The binder, an antibody Fv, covered a largely helical surface near the N-terminus of a DUF4351 domain-containing protein from Nostoc sp., a patch mixing hydrophobic side chains with glutamines and arginines. All structures and binding effects here were computed, not measured.

Target: MDNVQDLRVWKPLQLILRQLTRRFGAIEPEMQQQIRTLSITQLEELAEELLDFSSQTDLVNYFGNISLSQPNQED

Starting design: VH: EVQLVESGGGLVQPGGSLRLSCAASGFTLSGYFGHWVRQAPGKGLEWVAGIFTSDGETYYADSVKGRFTISADTSKNTAYLQMNSLRAEDTAVYYCARGSSQTPDSAEYWGQGTLVTVSS VL: DIQMTQSPSSLSASVGDRVTITCRASQDLVGFLAWYQQKPGKAPKLLISWATSLQSGVPSRFSGSGSGTDFTLTISSLQPEDFATYYCQQQDIFPLTFGQGTKVEIK

Modelled complex:
């Protein structure tokens, strides 16, 4: 029953989407969908990692890496 | 199928109170964001109130803050809007709505609306 | 509170026309904006979330664009069922304010 309607998930998600969009412009729909499926822990990790991002390519690579590192992510 | 059914609308005098109900079926209200949105006759949409049913956090439009209270009873799968100190400008059709699974802010499912008329 | 201004307030168009509706916010929304369609006597229907993401079941002739303060809803080829009133709603900061609406009428 995990979804973005829980405040503990929604606030970090909204902040990350805001930061990514301000830095890199509109986020592709496919990438938005991937970000929406992250757990609270993964959102916190992304928030730290995005400080080092230079482009949307880094975001794409990030999702490639977490798929290899945490294959049991639930939808 | 997801359904929302509002009830409790009617005619009430200025200064009066009314409680609207939003009965949910086809999904469990707990874990979703609930909205109340109103529309005065011939006018546009106005967002009124919202609630995160997971922890009870609530939000209100400035026009109703202090007079209206949104709540949810997850055991009855029902959300409520308690409206106190009603004014003529509160006359509207009141809709309840549920946030989408992707964002709480987008109202994906809506009830049919219930009419509240505040008139002396 | 964030003020939302839609333009135009109404328009007349023919079936097959390309229709463009704009929405301007009083502050940067990033992309937290939705579009709704409402027909007389009916509840609103969600068309688009996050400025550009089309809801399931919404025809592909609808599209959204824009970011920051300026957003656009486009209907590429107007159909008879598209005559309705359209609302934008900012979804950045509570309260989630709507624009005043744009009525699309048959010519």
């Amino acid at each position: 029953m995990d979804n973005v309607q829980d405040l503990r998930v929604w606030k970090p998600l909204q902040l990350i989407l805001r930061q990514l969009t301000r830095r890199f412009g509109a986020i592709e729909p496919e990438m938005q969908q991937q970000i929406r499926t992250l757990s609270i822990t993964q959102l916190e990790e992304l928030a730290e990692e995005l400080l080092d991002f230079s482009s949307q390519t880094d975001l794409v690579n990030y999702f490639g890496n977490i798929s290899l590192s945490q294959p049991n992510q639930e939808d | 199928e997801v359904q929302l059914v509002e009830s409790g609308g009617g005619l009430v005098q200025p200064g009066g109170s009314l409680r609207l109900s939003c009965a949910a079926s086809g999904f469990t209200l707990s874990g979703y964001f609930g909205h109340w949105v109103r529309q005065a006759p011939g006018k546009g949409l106005e967002w009124v109130a919202g609630i995160f049913t997971s922890d009870g956090e609530t939000y209100y439009a400035d026009s109703v803050k202090g007079r209206f209270t949104i709540s949810a009873d997850t055991s009855k799968n029902t959300a409520y809007l308690q409206m106190n100190s009603l004014r003529a400008e509160d006359t509207a059709v009141y809709y309840c709505a549920r946030g989408s699974s992707q964002t709480p802010d987008s109202a994906e499912y809506w009830g049919q609306g219930t009419l509240v008329t505040v008139s002396s | 509170d964030i003020q939302m201004t839609q333009s135009p307030s109404s328009l007349s168009a023919s079936v097959g026309d390309r229709v463009t509706i704009t929405c301007r916010a009083s502050q940067d929304l990033v992309g937290f904006l939705a579009w709704y369609q409402q027909k007389p006597g009916k509840a609103p229907k969600l068309l688009i979330s996050w400025a550009t993401s089309l809801q399931s079941g919404v025809p592909s002739r609808f599209s959204g664009s824009g970011s920051g303060t300026d957003f656009t809803l486009t209907i590429s080829s107007l159909q008879p069922e598209d005559f309705a009133t359209y609302y934008c709603q900012q979804q950045d900061i509570f309260p989630l304010t709507f624009g005043q609406g744009t009525k699309v009428e048959i010519k």

H: and L: mark the binder's heavy and light chains; target residues have no prefix. Numbering runs sequentially along each chain. Each design was compared with the parent sequence, the best one so far.

## Design 1

H:P104A/L:F32W replaced a CDR-H3 proline lying against V4, Q5 and W10 and a CDR-L1 ring lying against Q14, L17 and R18. This was a poorer predicted binder, with no reliable pose. Alanine may have loosened the loop, or tryptophan crowded the helix.

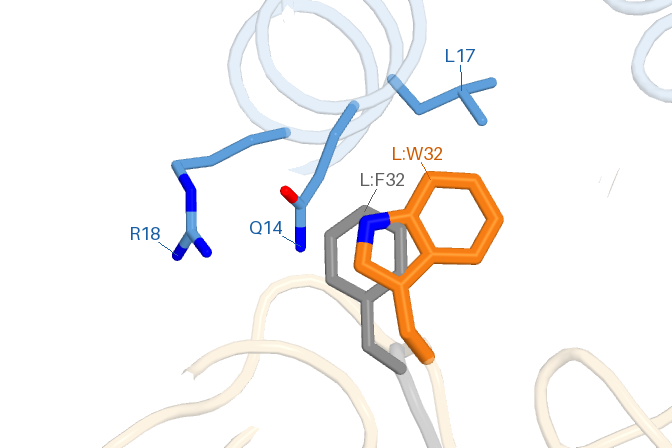
L:F32W overlaid on the parent's pose near Q14, L17 and R18, with the old side chain gray, the new one orange and target residues blue. The close-ups each come from a single predicted structure, whose polar contacts are dashed; the description keeps to bonds found in a majority of the models.

## Design 2

In H:S54V/H:S100Q/L:F32Y, H:S54 had grazed Q5, D6 and L7, H:S100 had a backbone hydrogen bond to Q5, and L:F32 lay against Q14, L17 and R18. The combination was expected to hurt. Its placement was uncertain, leaving no contacts to explain why.

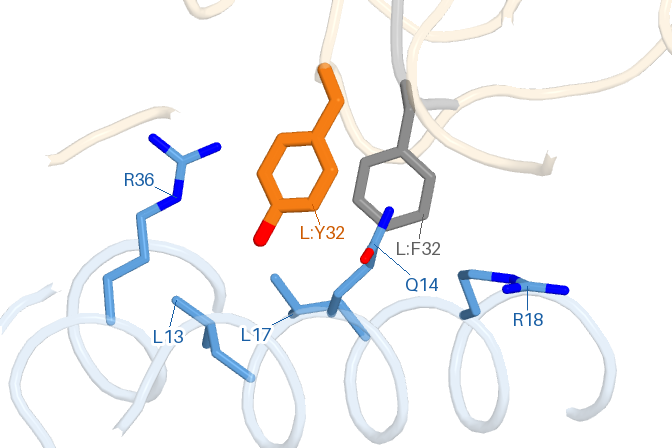
L:F32Y with L13, Q14, L17, R18 and R36.

## Design 3

H:S54N/H:S101Q enlarged serines that skimmed Q5, D6 and L7 from CDR-H2 and V4 and Q5 from CDR-H3. A poorer predicted binder resulted, without a dependable pose. One or both positions may have had little spare room.

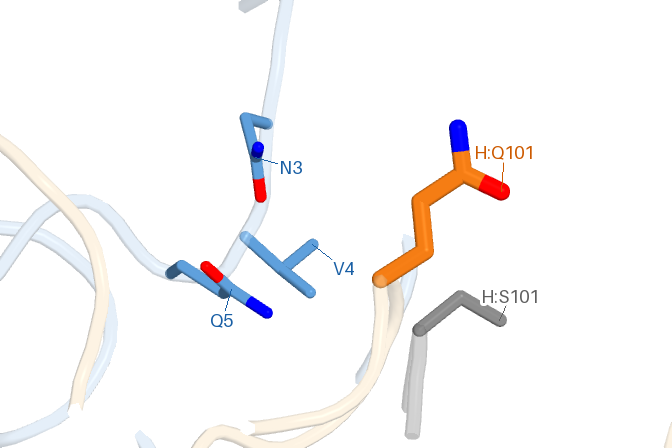
H:S101Q beside N3, V4 and Q5.

## Design 4

H:Q102E/L:T52H/L:D92Q altered a hydrogen-bond partner of R36, a residue brushing Q32, and a salt-bridge partner of R18, respectively. These substitutions were expected to hurt, and the complex could not be modelled with confidence. Removing the charge facing R18 was one plausible cause.

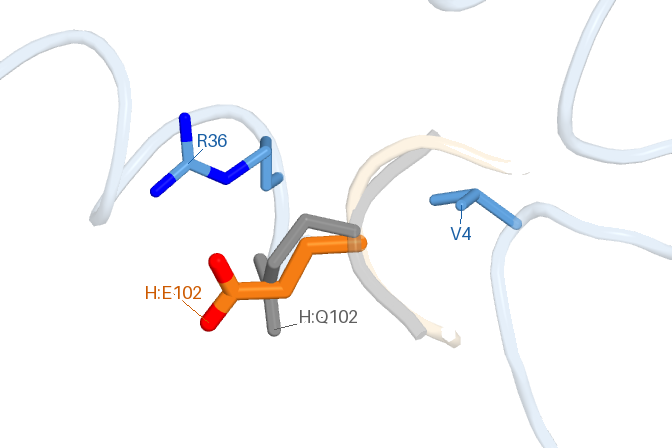
H:Q102E near V4 and R36, overlaid on the parent's pose.

## Design 5

H:G99A/H:P104Y/L:T52D/L:S53Y changed a glycine with a backbone hydrogen bond to Q5, the proline against V4, Q5 and W10, and CDR-L2 residues grazing Q32. It was a poorer predicted binder whose position remained unclear. Tyrosine may have fitted badly in the proline's place.

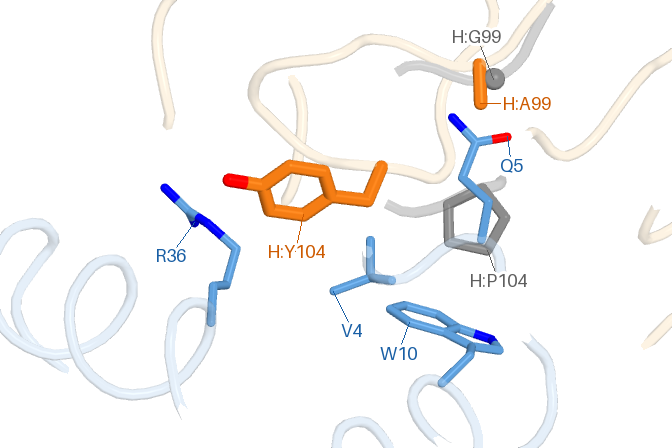
H:P104Y and H:G99A overlaid on the parent's pose, with V4, Q5, W10 and R36.

## Design 6

Before H:G31S/H:T103S, the CDR-H1 glycine had a backbone hydrogen bond to N3, and the CDR-H3 threonine rested on W10. The pair was expected to help and became the parent sequence. Both serines kept those contacts, H:D55 reached L7, and H:Q102 lost its hydrogen bond to R36. These changes did not clearly explain the gain.

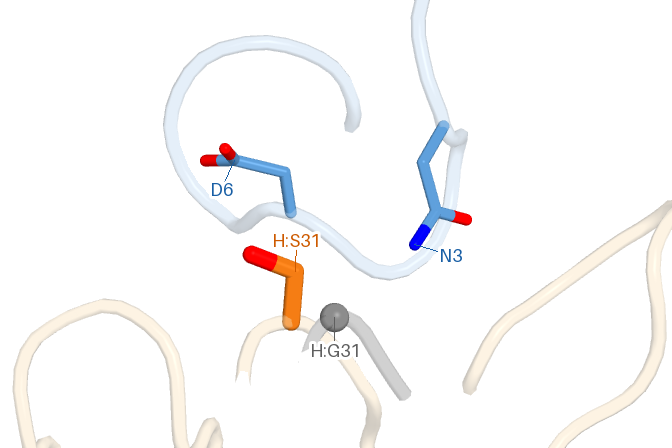
H:G31S near N3 and D6.

## Design 7

H:F52Y/H:G99A/L:Q91H involved a CDR-H2 ring against Q5, L7 and W10, the glycine bonded to Q5, and a CDR-L3 glutamine grazing Q14. The design was a poorer predicted binder. Tyrosine met only Q5 and D6, alanine merely brushed Q5, and histidine made a backbone hydrogen bond to Q14. New contacts with L7 and W10 elsewhere apparently failed to offset the losses, which included the bond to N3.

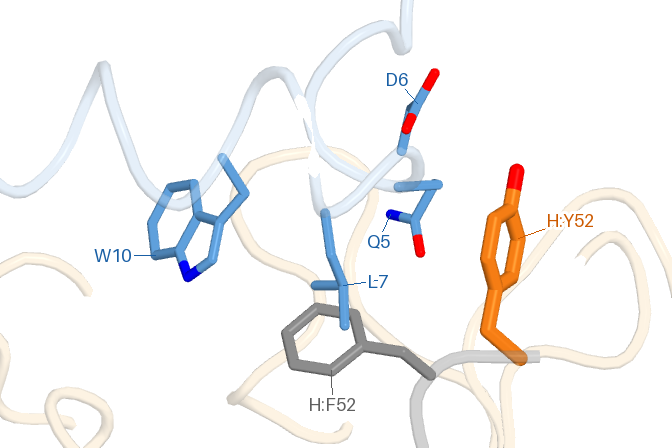
H:F52Y with Q5, D6, L7 and W10.

## Design 8

H:S54G/H:R98P/L:F32D/L:T52N replaced residues that, in order, rested on D6, skimmed Q5, lay against Q14 and R18, and skimmed Q32. This set was expected to hurt badly, and no trustworthy pose emerged. Aspartate offered little packing surface, and proline may have distorted the base of CDR-H3.

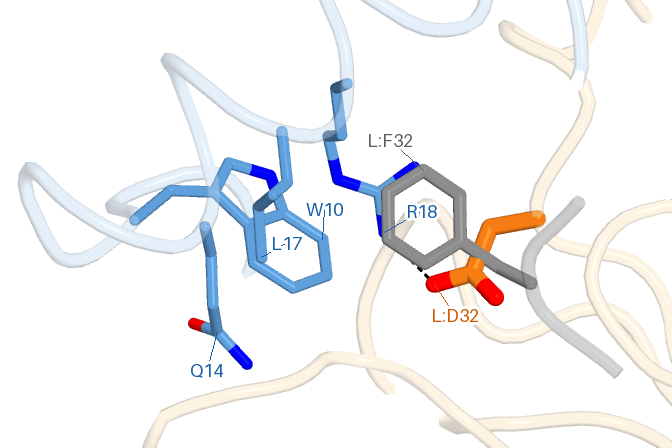
L:F32D facing W10, Q14, L17 and R18.

## Design 9

H:L29I/H:F52Y paired a CDR-H1 position lacking steady target contact with the ring against Q5, L7 and W10. It gave a poorer predicted binder. Isoleucine also stayed off the target, while tyrosine kept Q5 and L7 but lost W10. H:E57 gained a salt bridge to K11, and H:D55 left L7. As in design 7, the added hydroxyl may have turned the ring away from W10.

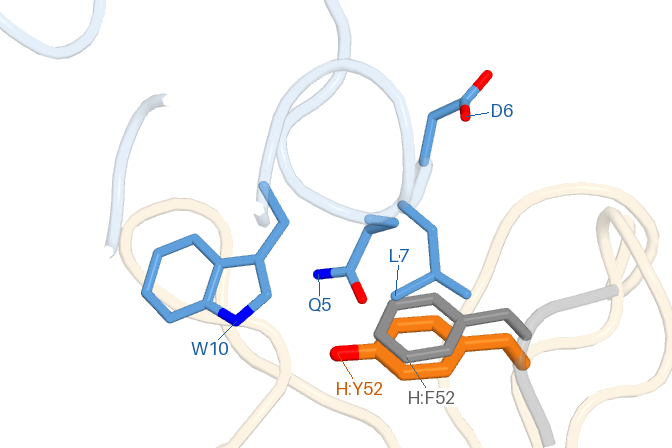
H:F52Y near Q5, D6, L7 and W10.

## Design 10

H:F52I/L:D28L exchanged that same ring and a CDR-L1 aspartate salt-bridged to R22. The substitutions were expected to hurt. Isoleucine touched only L7, leucine settled on T21, and the pose shifted. H:D105 gained hydrogen bonds to W10 and Q14, but CDR-H1 lost contacts with N3 and Q5, probably a costly trade.

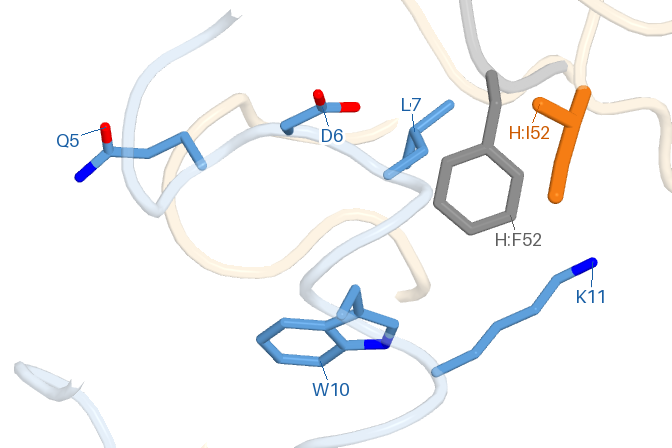
H:F52I with Q5, D6, L7, W10 and K11.

## Design 11

In H:F33W/L:G31T/L:Q91H/L:I93E, H:F33 had a backbone hydrogen bond to Q5, L:Q91 grazed Q14, and the others had no steady contact. This was a better predicted binder and was carried forward.

Tryptophan kept the backbone bond, added a hydrogen bond to the Q5 backbone, and lay against Q5 and L7. L:H91 met W10, L:T31 brushed Q32, and L:E93 stayed clear. H:Y59 and H:P104 reached L7, while H:F52 left L7 and W10. The indole, with a broad face and an NH donor, plausibly contributed, though its effect was not isolated.

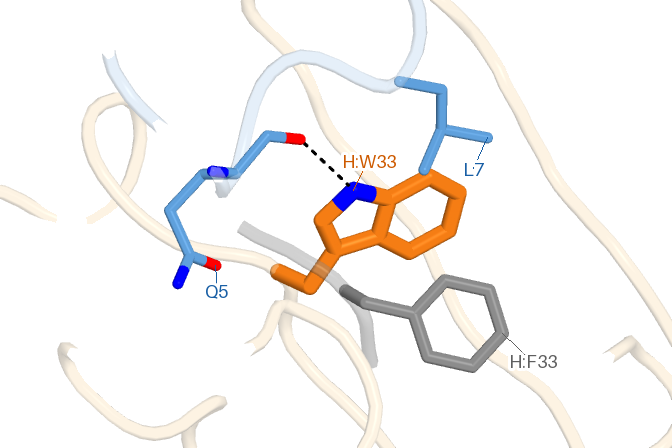
H:F33W beside Q5 and L7.

## Design 12

H:S31D/H:G99R put charges at positions that had only skimmed Q5 and, for the serine, N3. A far poorer predicted binder resulted. Aspartate just grazed Q5. Arginine formed a salt bridge with D2 and pressed against Q5, while H:W33 and H:F52 lost their side-chain contacts with Q5. The long arginine probably displaced them.

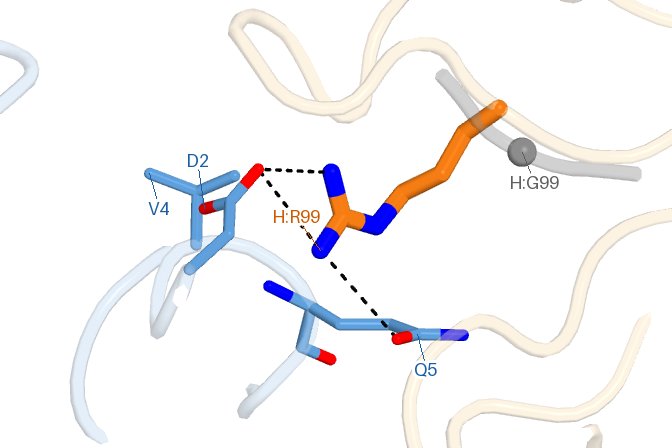
H:G99R with D2, V4 and Q5.

## Design 13

H:W33F/H:E57T changed the tryptophan engaging Q5 and L7 and a CDR-H2 glutamate brushing L7. This was expected to hurt greatly. Phenylalanine retained only the backbone bond to Q5. H:T57 and H:F52 met L7, but H:Y59 and H:P104 left it. The result supported a role for the indole, although H:E57T could have shared the blame.

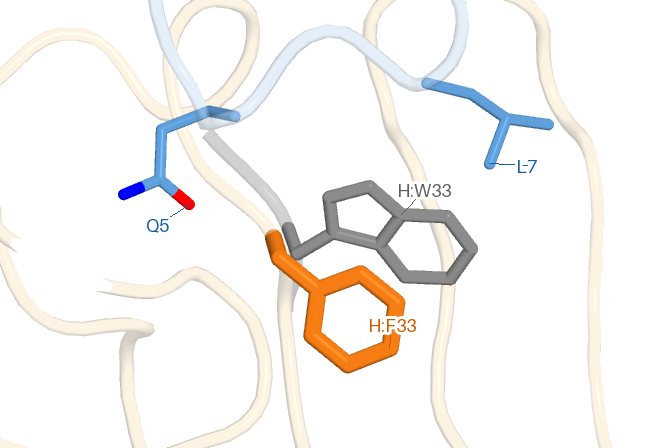
H:W33F beside Q5 and L7.

## Design 14

H:F52L/H:G99Y/H:S103D/L:D92Y altered three neighbors of Q5, of which H:S103 also rested on W10, and an aspartate bonded to K11, Q14 and R18. The outcome was a much poorer predicted binder that could not be placed reliably. Crowding at Q5 and loss of the R18 salt bridge were both possible reasons.

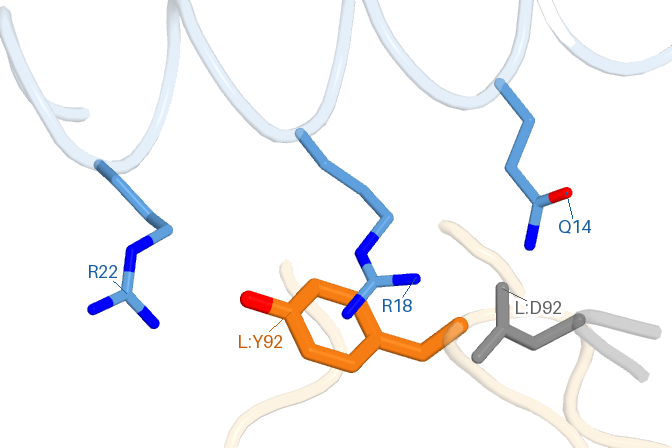
L:D92Y near Q14, R18 and R22.

## Design 15

H:S103G/L:T31D replaced the serine touching Q5 and W10 and a threonine grazing Q32. Together they were expected to hurt severely. Glycine kept the backbone bond to Q5 but lost W10. Aspartate hydrogen-bonded to Q32, yet L:D28 lost a salt bridge with R18. Removing the serine side chain may have left CDR-H3 looser and W10 less covered.

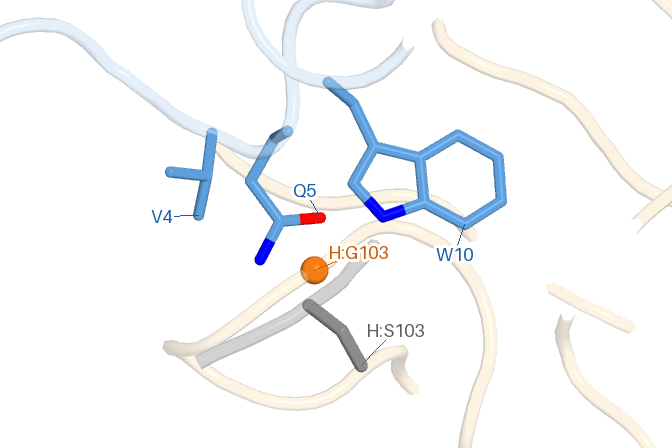
H:S103G with V4, Q5 and W10.

## Design 16

H:F52H/H:G99A/H:Q102S changed the ring lying on Q5, the glycine skimming it, and a glutamine again hydrogen-bonded to R36. This design was a better predicted binder and became the parent sequence. Histidine stayed against Q5 and added a hydrogen bond to its backbone. Alanine still only brushed Q5, serine rested on R36, and H:P104 left Q5. A compact polar ring probably suited this exposed backbone, though no substitution could be credited alone.

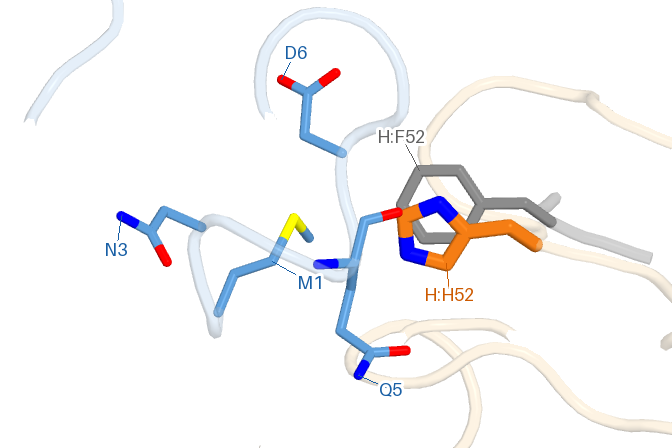
H:F52H among M1, N3, Q5 and D6.

## Design 17

In H:S101T/H:P104D/L:F32W/L:D92G, the serine had grazed V4 and Q5, the proline lay on L7 and W10, the phenylalanine on W10, Q14 and L17, and the aspartate bonded to Q14 and R18. The set was expected to hurt substantially and gave no credible pose. Hydrophobic packing and charge pairing were probably disrupted together.

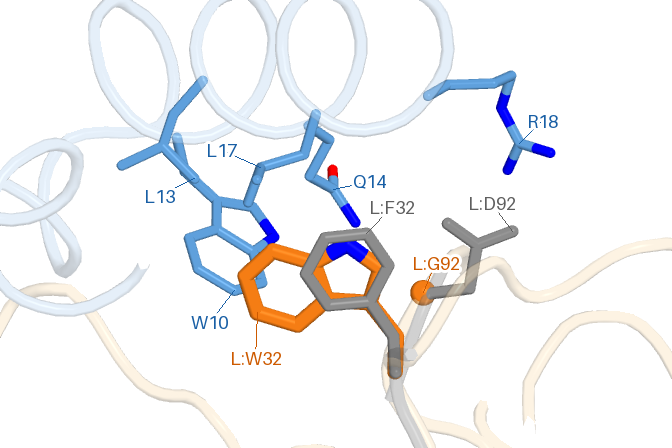
L:F32W and L:D92G overlaid on the parent's pose, with W10, L13, Q14, L17 and R18.

## What the predictions favored

Design 16 was the best overall, a far better predicted binder than the start, with a moderately confident interface. It combined H:G31S/H:F33W/H:F52H/H:G99A/H:Q102S/H:T103S with L:G31T/L:Q91H/L:I93E.

Final design: VH: EVQLVESGGGLVQPGGSLRLSCAASGFTLSSYWGHWVRQAPGKGLEWVAGIHTSDGETYYADSVKGRFTISADTSKNTAYLQMNSLRAEDTAVYYCARASSSSPDSAEYWGQGTLVTVSS VL: DIQMTQSPSSLSASVGDRVTITCRASQDLVTFLAWYQQKPGKAPKLLISWATSLQSGVPSRFSGSGSGTDFTLTISSLQPEDFATYYCQQHDEFPLTFGQGTKVEIK

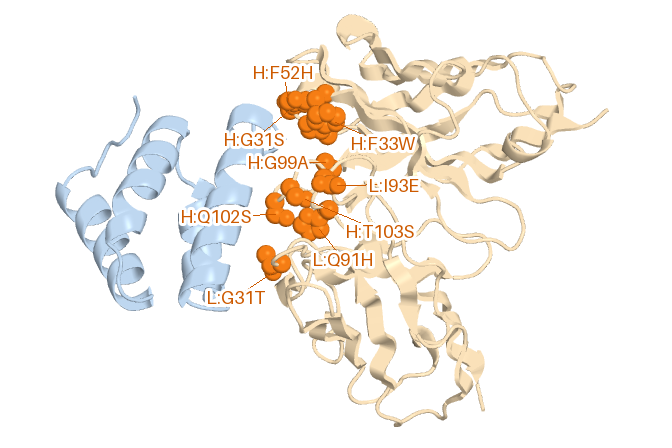
The final complex, with the target pale blue, the binder pale orange and side chains differing from the start as orange spheres.

Around Q5, the predictions favored rings able both to pack and to hydrogen-bond, H:W33 and H:H52, alongside H:Y32 and backbone bonds from H:S100 and H:S103. They favored hydrophobic cover for L7, W10 and L17, shared among H:Y59, H:P104, L:F32 and L:W50, and acidic partners for R18 at L:D28 and L:D92. One possible weakness remained in H:D55, close to the like-charged D6.

The predictions argued against bulk at H:99, where glycine or alanine fitted, and against glycine or aspartate at H:103. Every design replacing H:P104, L:F32 or L:D92 lost a reliable pose, though always alongside other substitutions. New polar contacts at the rim were not favored when packing on Q5 or W10 was lost with them.